A protein surface rich in asparagine, serine and exposed backbone is a hard thing to grip. Water already satisfies its polar groups, so a binder has to replace each hydrogen bond it displaces, with only a few greasy side chains to lean on. That is the problem at this site on a carbohydrate-binding protein from a Bacillota bacterium.

The target sequence: MHLDDRISMEPGSPHKGQQTRLEYRGLLMQSGADAVWMHYGFDGWKNVRDKKMERGPYGTFQCSAEILGSQEMNFCFKDSANNWDNNSGQNWVVRLS

The starting design, an 84-residue minibinder: MSIRLEDGVLYLESGGKRVRLLKVLRGFKIPENVDLFRESLVSNARFPAQQEGDPDAEEAAKIIEAMSDEELARAAADIRRRLQ

Structure prediction before any mutation:
């Protein structure tokens, strides 16, 4: 499921305990970042984690994450220099099943 | 107000205040698209506001959002020259 022109997520409305796969092609990729981490949490930024993303065949960044919350997933992205892509400060918020 | 580059870090200086924007390490590419450059600056200004409720960071983000495309293009060109 495409959340916007930068983020896709499959499944797009996962439930607690399920794995979801995210693909990122936003500002950090455009700026030539060598590595990207997803900074994510649940139910209002609880259980915050950083997951290093894998570089895909077309230069996009991908990772899988386990859903640890019940209502929402919160996420944004950073590079190795702590530059952020946080959706202009809004982050990404995805409802969970 | 102005976007300044010091020690590999971009800042917004406005009203006697300084807000960190981006760390432009070796290999960092300033986006050619001005809208993407604006968004990158806004994202990084808003990170402290998001975490700490910092009003200076939010004010900086609003200033950058209001900058004209021409102003941002000039800042980008100046920064690229300084990074060479």
């Amino acid at each position: 499921m495409h959340l916007d022109d930068r983020i896709s997520m499959e499944p797009g409305s996962p439930h607690k305990g399920q794995q979801t796969r995210l693909e990122y092609r936003g500002l950090l990729m455009q700026s030539g970042a060598d590595a990207v981490w997803m900074h994510y949490g649940f139910d209002g930024w609880k259980n915050v984690r950083d997951k290093k993303m894998e570089r895909g065949p077309y230069g996009t960044f991908q990772c899988s994450a386990e859903i640890l919350g019940s209502q929402e997933m919160n996420f944004c992205f950073k590079d190795s220099a702590n530059n952020w892509d946080n959706n202009s400060g809004q982050n990404w918020v995805v409802r969970l099943s | 107000m102005s976007i300044r580059l010091e020690d590999g870090v971009l800042y917004l200086e406005s009203g006697g205040k300084r807000v960190r924007l981006l760390k432009v390490l070796r290999g960092f590419k300033i986006p050619e698209n001005v809208d993407l450059f604006r968004e990158s600056l806004v994202s990084n200004a808003r990170f402290p506001a998001q975490q700490e409720g910092d009003p200076d960071a939010e004010e900086a983000a609003k200033i950058i959002e209001a900058m004209s495309d021409e102003e941002l293009a000039r800042a980008a060109a100046d920064i690229r020259r300084r990074l060479q």

All structures and binding effects here are model predictions, so experiments might show otherwise. Each step modifies the running best, which is initially the starting design.

## Step 1: Ser43→Asn

Ser43, in the binder's first helix, hydrogen-bonds to the target's Asn86 and Ser88. Introducing Ser43→Asn is predicted to lower binding, and the substitution is dropped. The variant cannot be placed reliably on the target; perhaps asparagine holds its amide at the wrong distance for this loop.

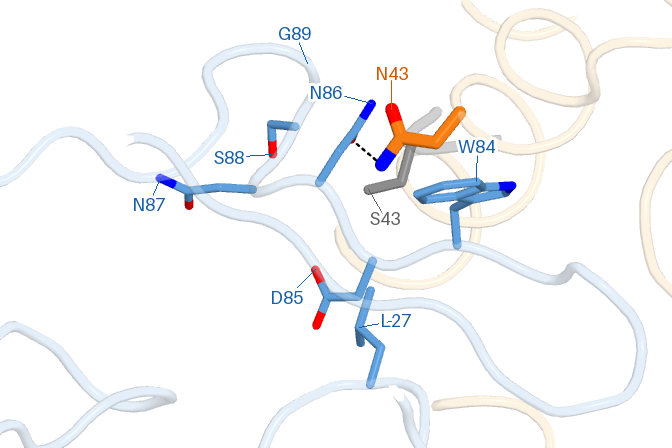
Ser43→Asn near target Asn86 and Ser88, with the old side chain gray, the new one orange and target residues blue. Only one of the repeated predictions is pictured each time, with dashes for its possible hydrogen bonds; the text goes by what most predictions agree on, which may be fewer bonds.

## Step 2: Arg20→Trp and Glu39→Asp

The binder's Arg20 grazes target residues 81 to 83, while its Glu39 forms a salt bridge with target Arg6 and rests against Leu27 and Ser88. The binder bearing both substitutions is expected to engage less tightly than the running best, so neither stays. No dependable structure emerges. A shorter acid may miss Arg6, but the bulky tryptophan could equally be responsible.

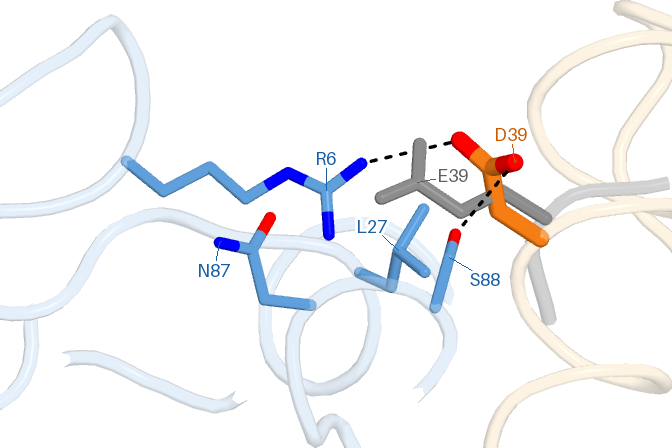
Glu39→Asp beside target Arg6, Leu27 and Ser88.

## Step 3: Lys23→Arg

Lys23, on the binder's third strand, touches target Ala81 and bonds through its backbone to Asn83. Lys23→Arg leaves the predicted hold about as it was, and lysine stays. Arginine keeps both contacts, as suits a swap between long cations, and binder Glu39 adds a hydrogen bond to target Ser88 without evident benefit.

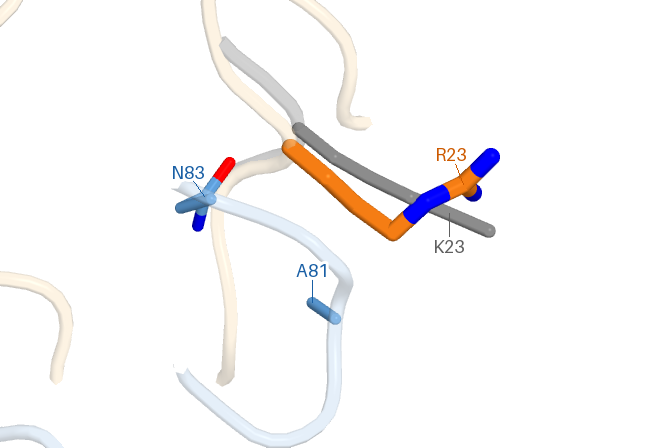
Lys23→Arg with target Ala81 and Asn83.

## Step 4: Phe47→His

Phe47, in a binder loop, lies against target Trp84. The Phe47→His variant's computed binding underperforms the running best, and it is set aside. Its placement is uncertain, though a smaller, more polar ring may cover the tryptophan less well in this design.

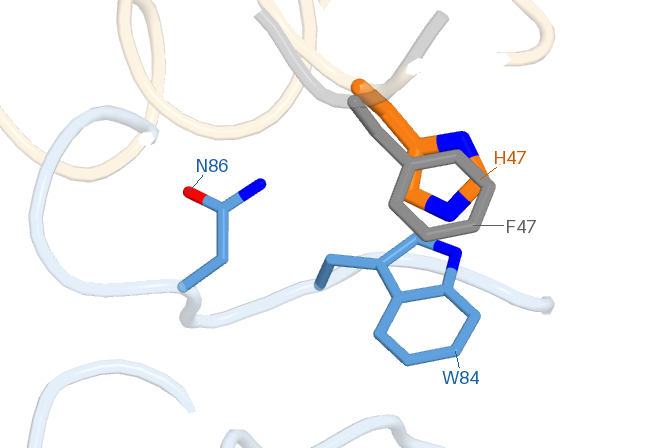
Phe47→His beside target Trp84 and Asn86.

## Step 5: Lys23→Ser and Ser43→Gln

Binder Lys23 meets target Ala81 and Asn83, and binder Ser43 bonds to Asn86 and Ser88. Introducing both substitutions is predicted to raise binding greatly, making this the running best.

Gln43 hydrogen-bonds to the target backbone at Trp84, Asn86 and Ser88, plausibly because it reaches one carbon farther than asparagine. Ser23 keeps the backbone bond to Asn83. Elsewhere, binder Arg26 gains a salt bridge and a backbone bond with target Asp34, and binder Arg20 bonds to the backbone of target Asn82, while some packing by binder residues 29, 39 and 42 is lost. Neither substitution can take the credit alone.

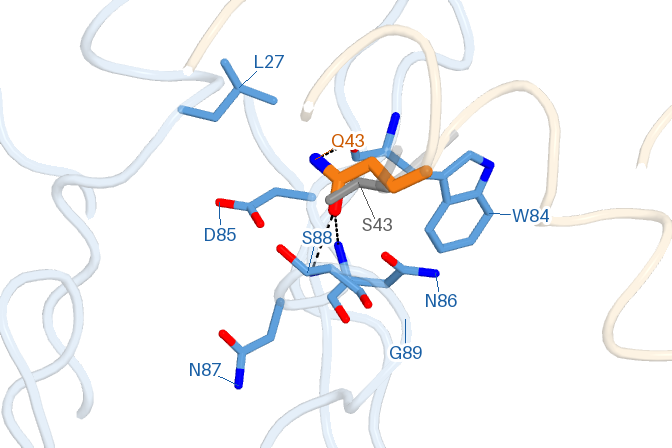
Ser43→Gln among target Trp84, Asn86 and Ser88.

## Step 6: Gly27→Asp

Gly27, in a binder loop, skims target Ser31, Gly32 and Ala33. The binder bearing Gly27→Asp is modelled to engage far less tightly than the running best, so glycine stays. There is no trustworthy structure, but the loop may need glycine's flexibility or lack room for a charged side chain.

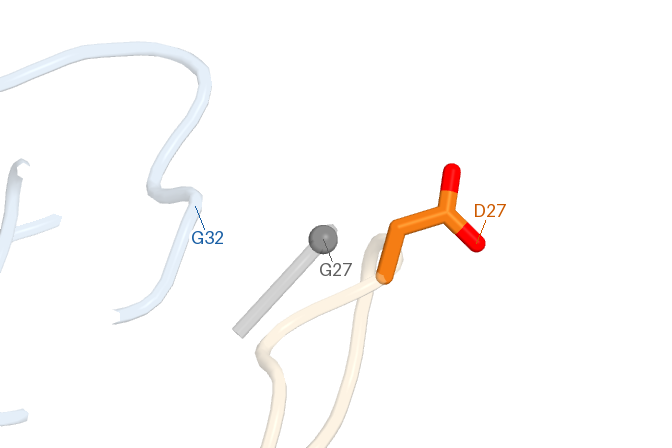
Gly27→Asp next to target Gly32.

## Step 7: Leu22→Ile and Pro31→Gly

The binder's Leu22, on the third strand, rests on target Asn83, and its loop residue Pro31 brushes target Leu27 and Ser31. The pair leaves the predicted hold looser and is discarded. Ile22 hardly reaches Asn83, Gly31 makes no lasting contact, and binder Arg26 and Gln43 lose their bonds to the backbone of target Asp34 and Ser88. Altered branching or a floppier loop could explain it.

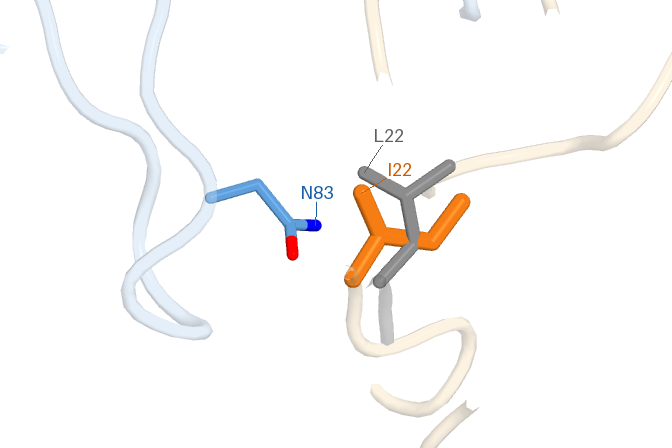
Leu22→Ile beside target Asn83.

## Step 8: Leu22→Gln and Phe28→Asn

Binder Leu22 shares target Asn83 with the binder's loop residue Phe28, which also covers target Leu28 and Ser31. This variant's modelled binding underperforms the running best, and both substitutions are dropped. Asn28 hydrogen-bonds to target Asp79 and Asn83, but Gln22 makes little contact, and the backbone bond to target Asp34 is among the losses. The new polar bonds may not repay the lost nonpolar cover.

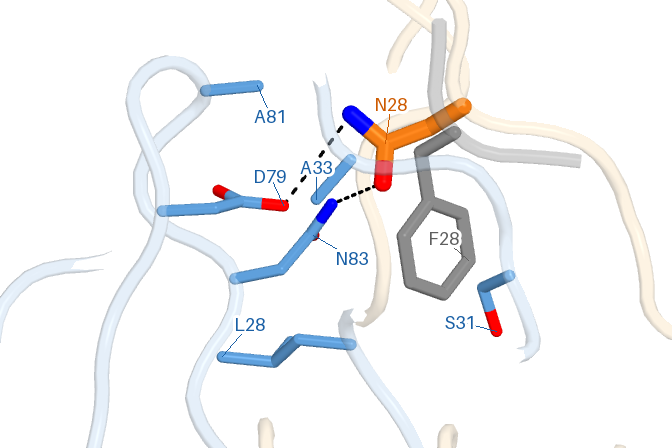
Phe28→Asn among target Leu28, Ser31, Asp79 and Asn83.

## Step 9: Lys29→Asn

Lys29, in the same binder loop, pairs backbone to backbone with target Ser31. Introducing Lys29→Asn is expected to lower binding, so lysine remains. The backbone bond survives and binder Phe47 picks up target Cys76, but binder Arg26 loses its salt bridge to Asp34. The side chain may therefore matter indirectly, by shaping the loop.

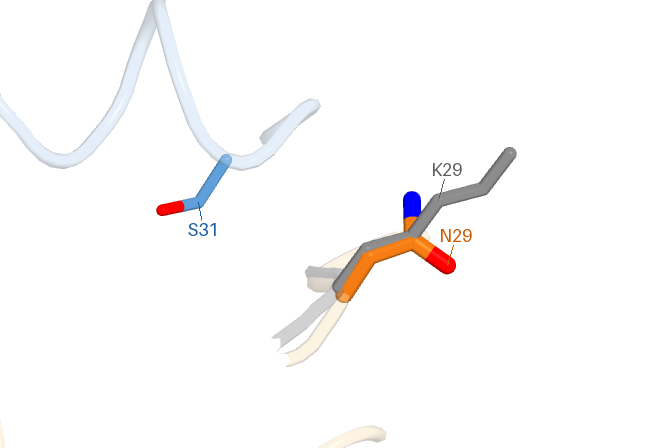
Lys29→Asn with target Ser31.

## Step 10: Leu22→Ser

Here binder Leu22, which leans on target Asn83, changes alone. The binder bearing Leu22→Ser is predicted to engage much less tightly than the running best and is rejected. It finds no convincing position on the target, possibly because serine is too small and polar to replace leucine's packing.

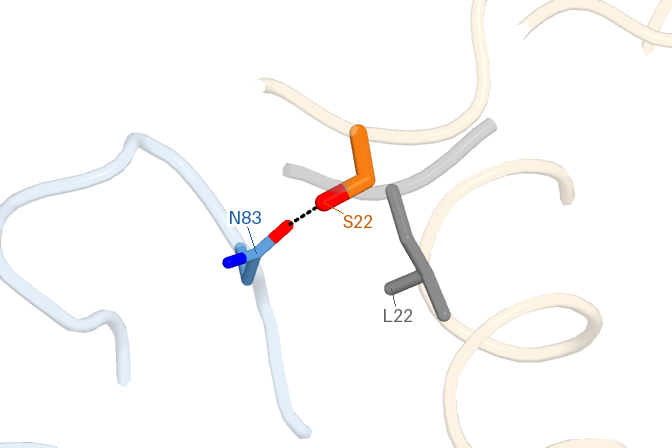
Leu22→Ser next to target Asn83.

## Step 11: Phe47→Asp

Binder Phe47 sets its ring against target Trp84. Phe47→Asp leaves the computed hold looser, and phenylalanine stays. Aspartate still touches Trp84, so the contacts alone do not explain the loss, although a carboxylate is costly to pull out of water against an aromatic ring.

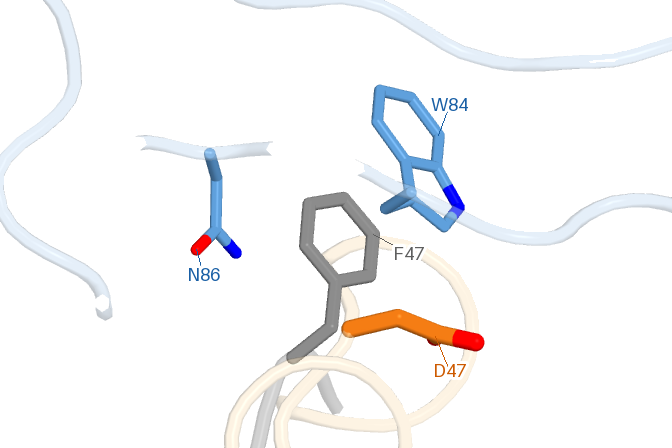
Phe47→Asp beside target Trp84 and Asn86.

## Step 12: Ser23→Asn

Binder Ser23 bonds through its backbone to target Asn83. The Ser23→Asn variant's predicted binding falls far short of the running best, so serine is retained. Asn23 keeps that bond and adds contact with target Ala81, but binder Arg26 loses its links to Asp34, and binder Gln43 trades a bond to Ser88 for one to Asn86. A larger residue here may displace Arg26, which also lacked those links alongside lysine or arginine.

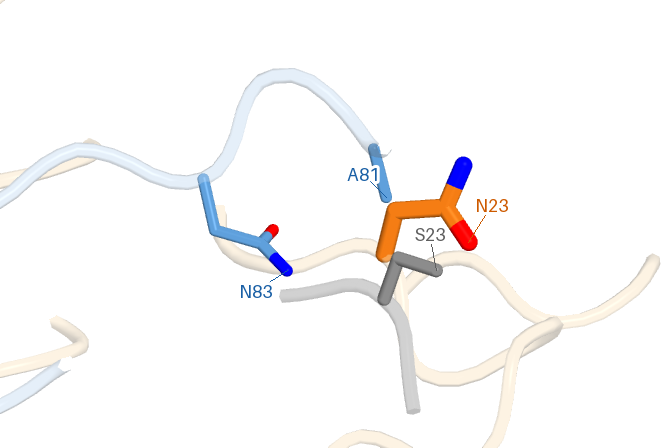
Ser23→Asn with target Ala81 and Asn83.

## Step 13: Ser40→Ala

Ser40, in the binder's first helix, sits against target Leu27. Introducing Ser40→Ala is predicted to raise binding, and it joins the running best. Alanine makes the same contact. Its methyl group probably suits leucine better than a hydroxyl does, and alanine also favors helices.

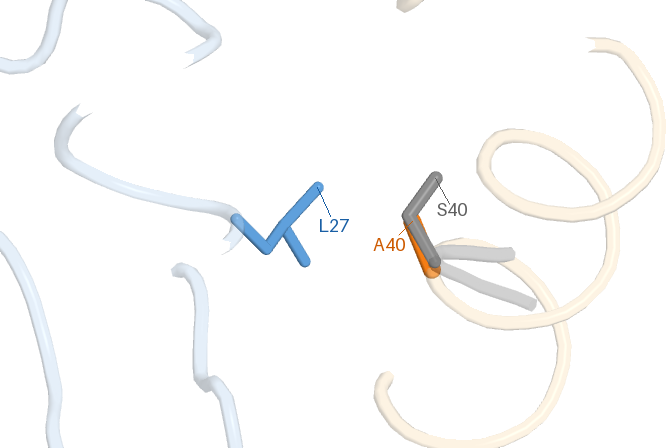
Ser40→Ala against target Leu27.

## Step 14: Phe47→His

Binder Phe47 now touches target Cys76, Trp84 and Asn86. The binder bearing Phe47→His is expected to engage more tightly than the running best, and replaces it. His47 keeps only the Trp84 contact, while binder Ser23 gains a hydrogen bond to the backbone of target Ala81.

The same substitution lost ground in step 4, before positions 23, 40 and 43 changed. Context seems to matter, though the contacts do not reveal how.

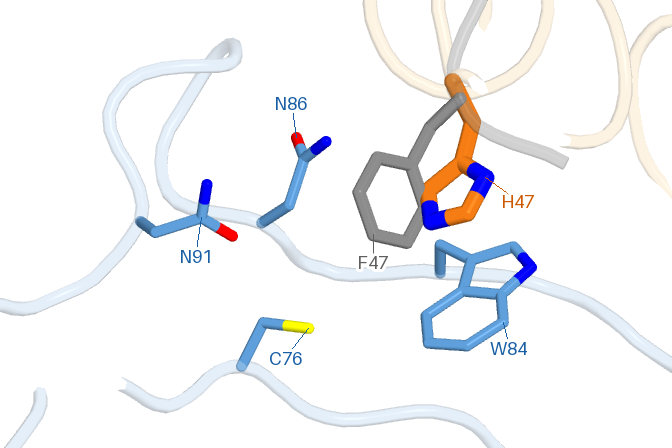
Phe47→His among target Cys76, Trp84, Asn86 and Asn91.

## Step 15: Leu22→His and Gln43→Ser

Binder Leu22 contacts target Asn83, while binder Gln43 lies against Ser88 and bonds to its backbone. Together the substitutions leave the modelled hold far looser, and neither is kept. With no reliable structure, the cause could be lost leucine packing, serine's shorter reach, or both.

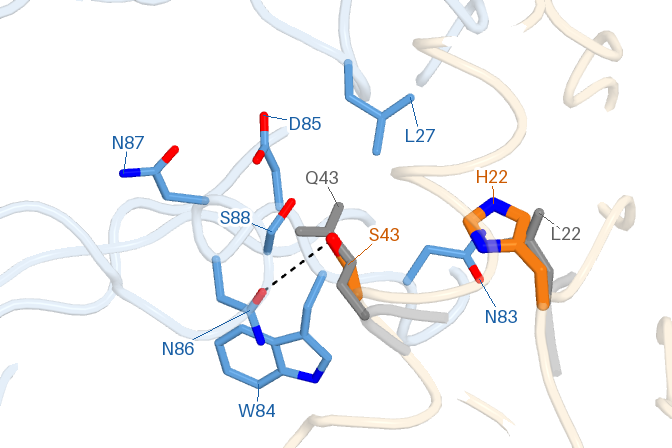
Leu22→His and Gln43→Ser with target Asn83, Trp84, Asn86 and Ser88.

## Step 16: Lys29→Phe

Binder Lys29 still makes its backbone bond with target Ser31. The Lys29→Phe variant's predicted binding badly underperforms the running best, and lysine stays. The complex cannot be modelled with confidence. Like asparagine, the ring may disturb a loop that prefers a flexible, charged residue here.

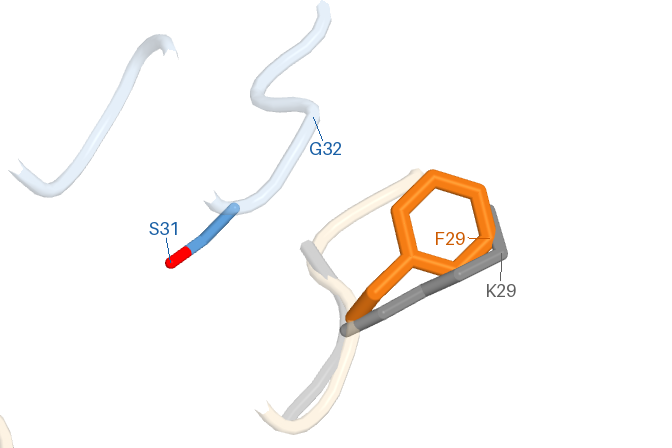
Lys29→Phe near target Ser31 and Gly32.

## What this target wants

The best design comes from step 14. It carries Lys23→Ser, Ser40→Ala, Ser43→Gln and Phe47→His, and is predicted to bind far better than the start, with a confidently modelled interface.

Its sequence: MSIRLEDGVLYLESGGKRVRLLSVLRGFKIPENVDLFREALVQNARHPAQQEGDPDAEEAAKIIEAMSDEELARAAADIRRRLQ

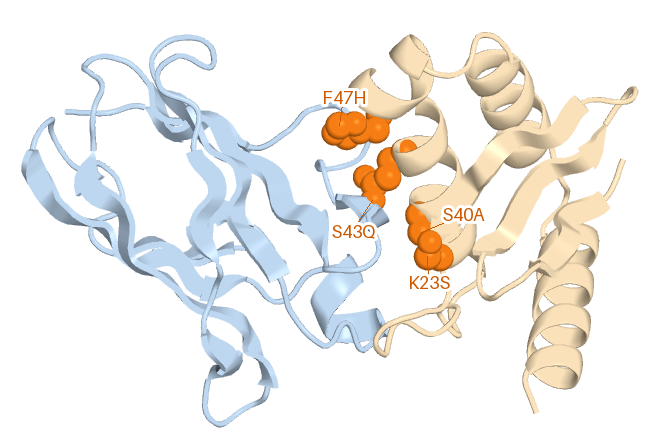
The final complex, with the target pale blue, the binder pale orange and side chains that differ from the start as orange spheres.

The predictions favor a binder that reaches the target's exposed backbone with polar side chains: Gln43 to Ser88, Asn44 to Trp84, and Arg20 to Ala81 and Asn82. Salt bridges join binder Arg26 to target Asp34 and binder Glu39 to target Arg6. A small Ser23 paired with the longer Gln43 gives the largest predicted gain.

They also favor close packing, with the binder's nonpolar Leu22 on target Asn83, Phe28 on Leu28 and Ser31, and Leu36 and Ala40 on Leu27. Binder position 47 prefers a ring against target Trp84, and which ring depends on the rest of the design.

In the binder, the predictions argue against replacing Leu22, Gly27 or Lys29, putting asparagine at 23 or 43, or placing aspartate at 47. Even a residue that meets the target only lightly, or only through its backbone, may not be free to change.